The target is an NAD(P)H-binding protein from Actinocrinis sp.

Target sequence: MADTRVLVTCAGGKIGNAVALQLLEQGIATRALVHREDQRSNHLRERGAQVVIANMMDYQQVQDVMTGINRIYFHPIFDPHALDSTVIFAIAARKARVEAIVQMGQWL

Starting nanobody, numbered sequentially along the chain like the target: DVQLQASGGGSVQAGGSLRLSCVASQNILGFVIMGWYRQVPGSQRERVALIDSAGNTEAGSVEGRFTISRDNAKNSIYLQMNNLKPEDSAVYYCRALSSADYWGQGTQVTVSS

All structures and binding effects here are computed rather than measured, and they may be mistaken.

The first variant carries R95→H in the nanobody's CDR3, and it ranks worse than the starting design. Histidine is shorter than arginine and usually uncharged, so the mutation gives up both reach and a positive charge. Neither sequence can be placed on the target with confidence, however, so no particular contact can be blamed. The starting design remains the current lead.

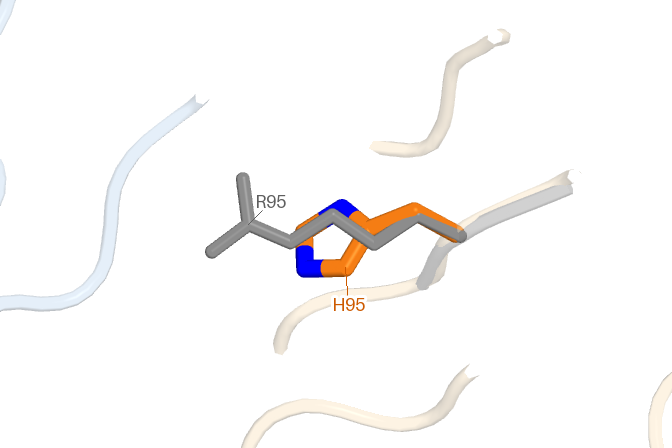
R95→H, with the old binder laid onto the new pose, the old side chain in gray and the new one in orange; target residues, blue in these close-ups, are too distant to be drawn here. Only one of the repeated predictions is pictured each time, with dashes for its possible hydrogen bonds; the text follows the consensus of the predictions, so the two can differ.

Pairing V32→I in CDR1 with A54→S in CDR2 gives a variant that is predicted to bind worse. Both changes are modest, adding a carbon to one side chain and a hydroxyl to the other. The binding mode is uncertain before and after, which leaves the decline unexplained and impossible to assign to either mutation. Both are dropped.

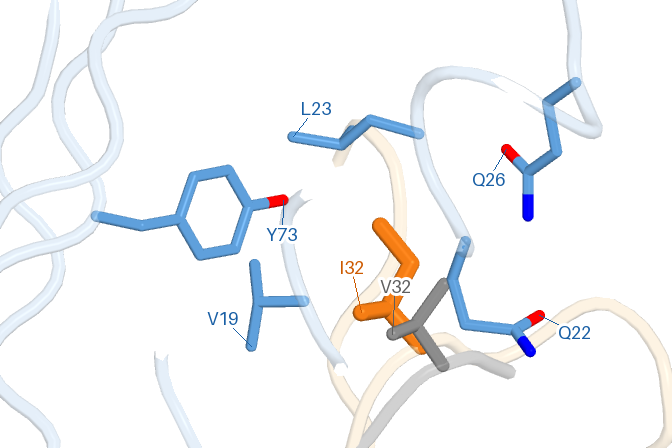
V32→I, with the old binder laid onto the new pose, near target residues V19, Q22, L23, Q26 and Y73.

With L50→I in CDR2, the nanobody ranks about the same. Leucine and isoleucine are equally large and similarly hydrophobic, differing in where the side chain branches. As neither version settles convincingly on the target, the tie says little about what this position prefers. The current lead keeps its leucine.

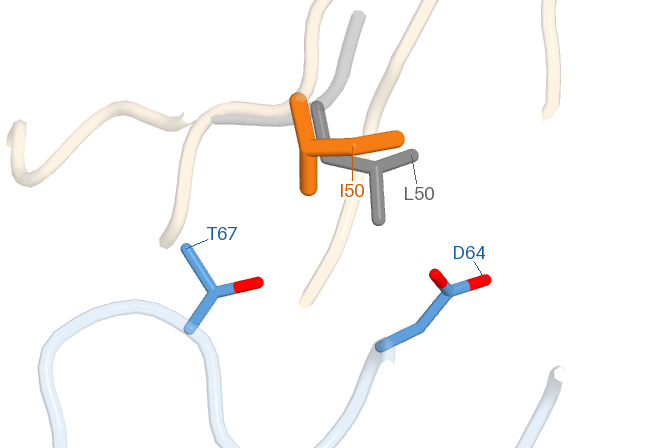
L50→I with target residues D64 and T67.

The mutation I33→L in CDR1 is predicted to improve binding. Where the starting design had no dependable placement, the variant docks with L33 resting against the target's V65 and T67. Leucine branches one carbon farther from the backbone than isoleucine does, and that shape may fit better against the valine and the methyl group of the threonine. Since hydrophobicity hardly changes, shape or a shift in the loop's preferred conformation is the likelier reason. This variant becomes the current lead.

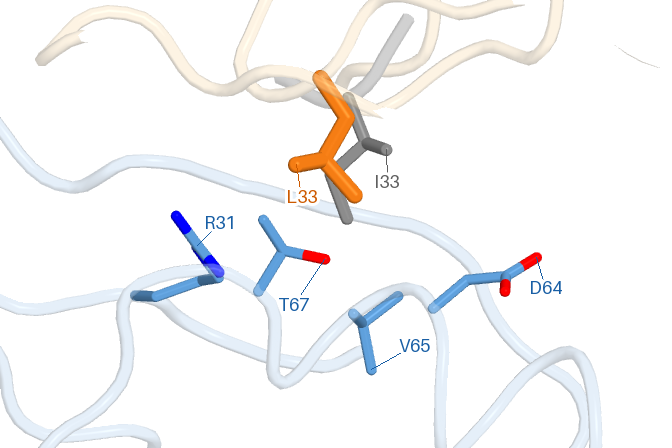
I33→L with target residues R31, D64, V65 and T67.

A variant combining S53→N and N56→D in CDR2 ranks far worse. In the current lead, the nanobody's S53 forms a hydrogen bond with target Q50, and its N56 lies against target G68. After the mutations, the complex can no longer be modelled reliably. Asparagine may be unable to reproduce the geometry of the serine's bond, or aspartate may be costly to hold against a glycine, which has no side chain to balance the charge. The two possibilities cannot be separated, and neither mutation is kept.

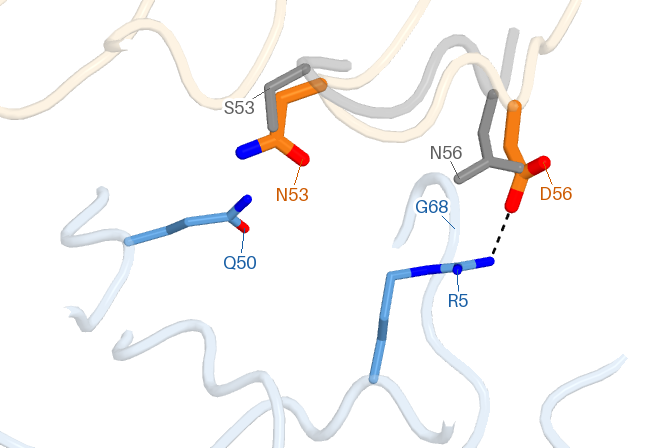
N56→D and S53→N with target residues R5, Q50 and G68.

Predicted binding also falls sharply with L97→M in CDR3. The leucine only grazes the target's I53 and V65, yet with methionine the nanobody loses its well-defined placement. Such light contacts do not explain so large an effect. One possibility is that branched leucine helps hold CDR3 in shape in a way that the more flexible methionine cannot. L97 stays.

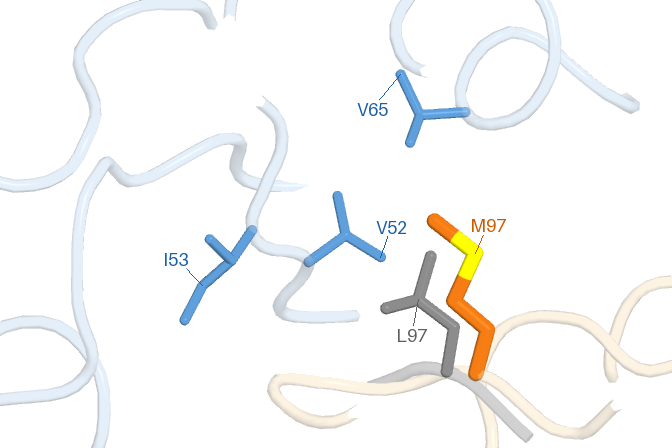
L97→M with target residues V52, I53 and V65.

E58→K reverses a charge in CDR2, and the variant ranks better. The glutamate just brushed target T67, whereas the lysine lies along both Q63 and T67. Elsewhere, the nanobody's framework residues R45 and R47 gain hydrogen bonds to target Q60 that involve backbone atoms.

Lysine's long carbon chain is well suited to lying across a surface. Replacing a negative charge with a positive one may also help near the target's acidic D64, although K58 forms no salt bridge with it. The current lead now carries L33 and K58.

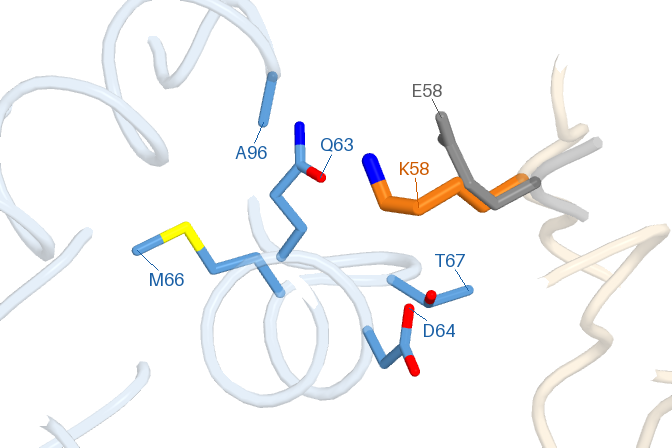
E58→K with target residues Q63, D64, M66, T67 and A96.

Next, S53→V and N56→F together yield a nanobody that is predicted to bind better. V53 trades the serine's hydrogen bond to target Q50 for nonpolar contact with the same residue. F56 keeps the asparagine's contact with target G68 and extends to target R5. The contact between the nanobody's L33 and target V65, seen when that leucine first came in, is regained, while the nanobody's S99 loses some packing against target V51.

A glycine leaves the backbone exposed for a flat ring to cover, and arginine also sits comfortably against aromatic rings, so phenylalanine is a plausible match here. The gain belongs to the pair, though it does show that the hydrogen bond at position 53 can be spared in this setting. Both mutations join the current lead.

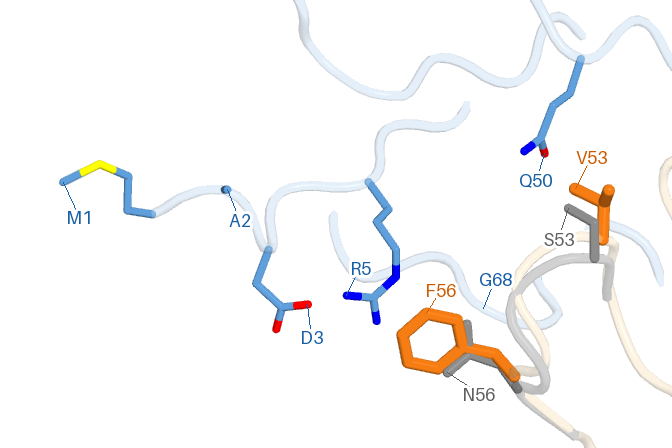
N56→F and S53→V with target residues M1, A2, D3, R5, Q50 and G68.

Introducing L50→Y in CDR2 along with S98→P in CDR3 makes the ranking much worse. In the current lead, L50 sits against target D64, and the backbone of S98 is hydrogen-bonded to the backbone of target I53. The variant has no credible docked arrangement. Proline lacks an amide hydrogen and restricts the chain's geometry, so it could disrupt that backbone pairing, while tyrosine may be too bulky for the leucine's space. Either could be responsible, and both are discarded.

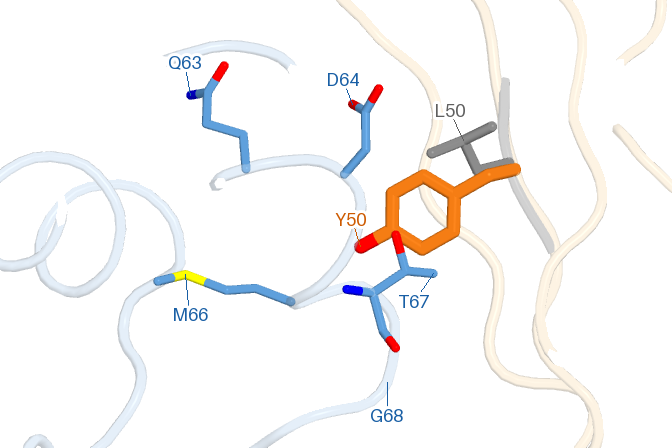
L50→Y, with the variant laid onto the earlier design's pose, beside target residues Q63, D64, M66, T67 and G68.

G30→K in CDR1 leaves predicted binding essentially unchanged. Neither the glycine nor the lysine makes lasting contact with the target. The tolerance of a long, charged side chain suggests that this position has room around it and nothing to pair with. The current lead retains G30.

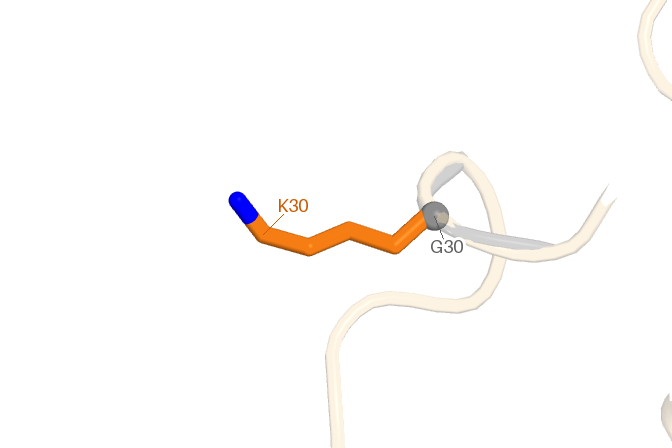
G30→K, with no target residue near enough to be drawn.

The variant with F56→W and T57→S in CDR2 ranks far below the current lead. Previously, F56 covered target R5 and G68, and T57 made glancing contact with target T67. Now the nanobody shifts on the target, and neither new residue keeps a consistent contact. The hydrogen bonds from the nanobody's R45 and R47 to target Q60 disappear, as does the contact of K58 with target T67.

Tryptophan's larger ring system may not fit where phenylalanine does. Losing the threonine's methyl group and branching could also alter the loop, so ring size is only one candidate. The pair is not carried forward.

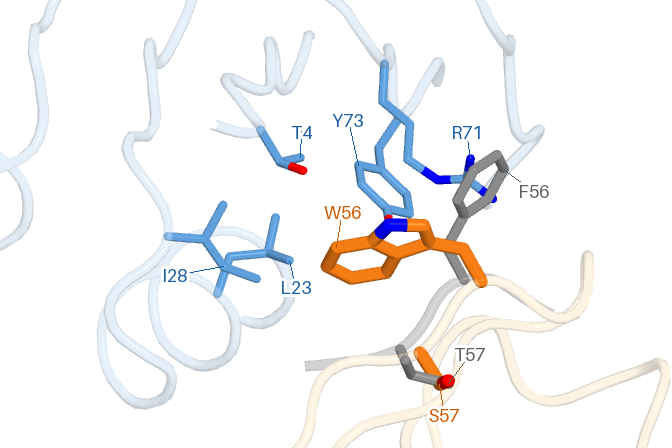
F56→W and T57→S, with the old binder laid onto the new pose, near target residues T4, L23, I28, R71 and Y73.

On its own, F56→V is predicted to bind worse. Valine still touches target G68 but falls short of target R5. The salt bridge between the nanobody's D52 and target R31 is lost, along with the contact between L33 and target V65, and restored packing of S99 against target V51 does not make up for them. This single mutation isolates the value of the phenylalanine over a small hydrophobic residue. Its ring appears to span R5 and G68 and may steady the neighboring contacts, so F56 stays.

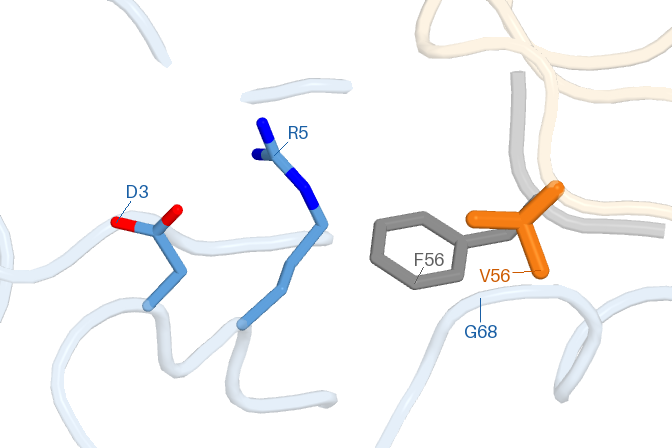
F56→V with target residues D3, R5 and G68.

When K58→D in CDR2 is combined with S99→R in CDR3, the nanobody ranks worse. The aspartate keeps contact with target T67 but not with Q63. S99 had rested against target E37 and paired its backbone with that of target V51. The arginine forms a salt bridge with E37, but the backbone bond is gone, and the new side chain presses against the target's R45, bringing like charges together.

In the nanobody's framework, R45 and R47 lose their hydrogen bonds to target Q60 and Y37 loses its packing against target D64, although R47 gains contact with target Q63. The new salt bridge seems not to repay these costs, and the current lead is unchanged.

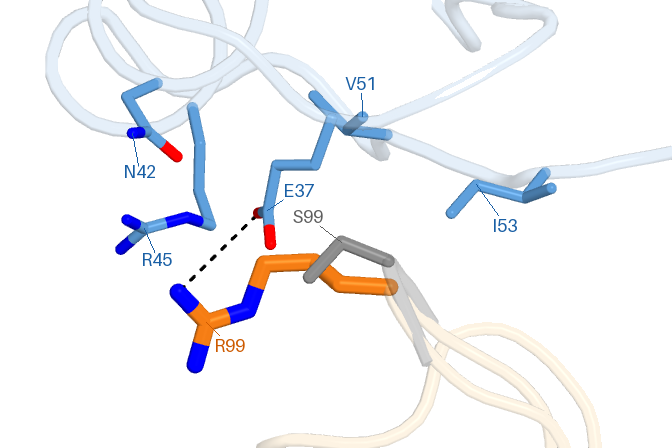
S99→R with target residues E37, N42, R45, V51 and I53.

K58→A with the same S99→R likewise gives weaker predicted binding than the current lead. Alanine touches target T67 without reaching Q63, and R99 again bridges to target E37 while crowding target R45. The bond to the backbone of target V51, the framework bonds to target Q60 and the packing of Y37 against target D64 are lost once more.

Because a neutral residue at position 58 produces the same pattern, the aspartate's charge is unlikely to be the whole explanation for the previous result. Both variants remove the lysine and add the arginine, so the blame cannot be divided between those changes. K58 and S99 are retained.

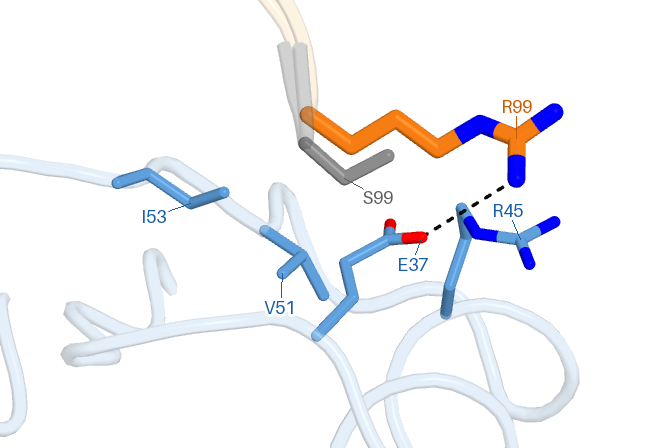
S99→R with target residues E37, R45, V51 and I53.

A large drop in ranking follows L33→N in CDR1 together with S99→T in CDR3. The current lead's L33 nestles against target V65 and T67, and its S99 touches target E37 and bonds to the backbone of target V51. The variant cannot be docked with any certainty. Asparagine puts a polar amide where a hydrophobic side chain sat, and threonine adds a branch next to a paired stretch of backbone. The earlier sensitivity of position 33 makes asparagine a reasonable suspect, but it is not tested alone. Neither mutation is adopted.

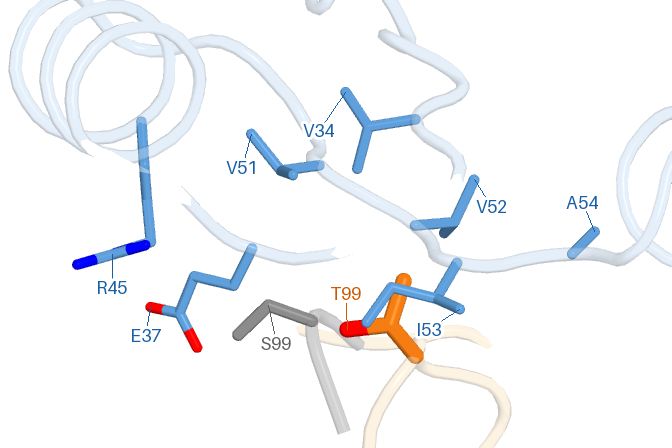
S99→T, with the variant laid onto the earlier design's pose, among target residues V34, E37, R45, V51, V52, I53 and A54.

The CDR2 pair L50→R and T57→K is predicted to bind far worse. L50 had lain against target D64 and T57 had skimmed target T67, but the variant finds no reliable position. An arginine near an aspartate might look attractive, yet the nanobody already has R47 and R95 to serve D64. More long, positive side chains could crowd the area and repel their neighbors. Both mutations are set aside.

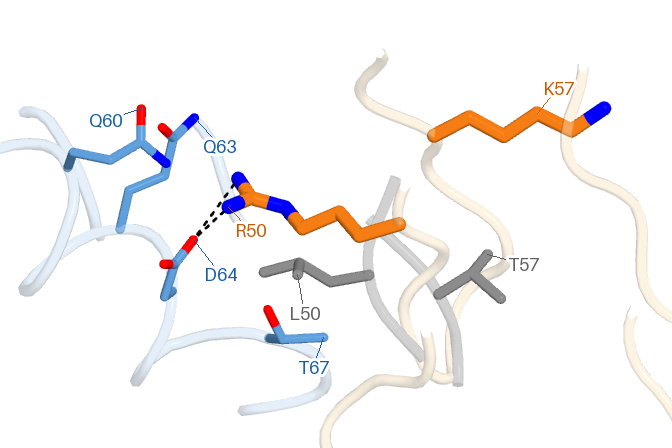
L50→R and T57→K with target residues Q60, Q63, D64 and T67.

For M34→L in CDR1, the ranking is about level with the current lead. Neither residue engages the target in a sustained way. This position usually points into a nanobody's core, where one hydrophobic side chain can plausibly stand in for another. M34 is kept.

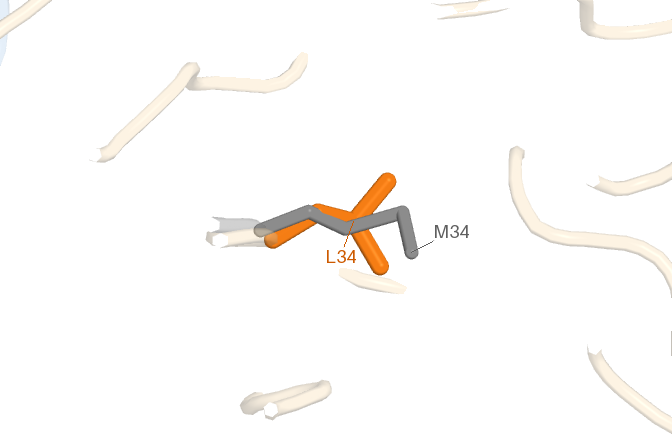
M34→L, with no target residue close enough to appear.

The best design overall carries I33→L, S53→V, N56→F and E58→K. It ranks far better than the starting nanobody, and its predicted interface is moderately confident.

Final sequence: DVQLQASGGGSVQAGGSLRLSCVASQNILGFVLMGWYRQVPGSQRERVALIDVAGFTKAGSVEGRFTISRDNAKNSIYLQMNNLKPEDSAVYYCRALSSADYWGQGTQVTVSS

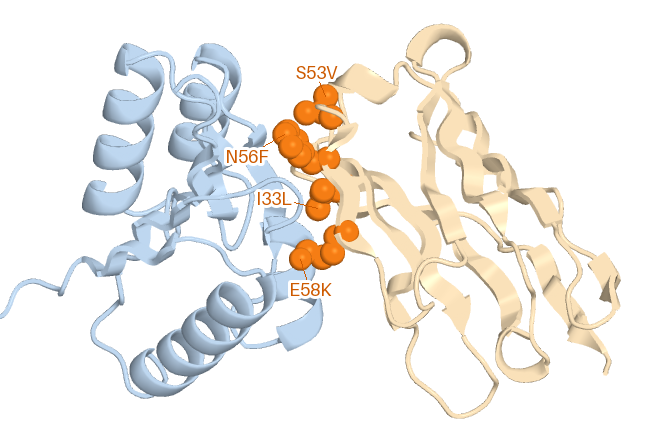
The whole final complex, with the target in pale blue, the binder in pale orange and the side chains that differ from the start as orange spheres.

Against this target, the predictions favor a binder that covers the surface from Q60 to G68 and pairs with the strand around V51 and I53. On the first of these surfaces, they favor leucine at nanobody position 33 against target V65 and T67, phenylalanine at 56 across target R5 and G68, and lysine at 58 along target Q63 and T67. Target D64 is a polar focus, with salt bridges from the nanobody's R47 and R95, a hydrogen bond from Y37 and packing from L50. The nanobody's R45 and R47 also bond to target Q60.

Along the strand, the modelled interface has small serines at nanobody positions 98 and 99, their backbones bonded to target I53 and V51. The nanobody's hydrophobic V32, V53 and L97 cover target Q50 and V52 between them, and its acidic D52 pairs with target R31. Nanobody positions 30 and 34 tolerate the changes tried but gain nothing from them.

The predictions argue against shrinking F56 to valine or replacing L97 with methionine, and, on evidence from an uncertain complex, against histidine at 95. From combined mutations only, they also suggest avoiding a polar residue at 33, bulky or charged residues at 50, aspartate or tryptophan at 56, short side chains at 58, proline at 98 and larger side chains at 99.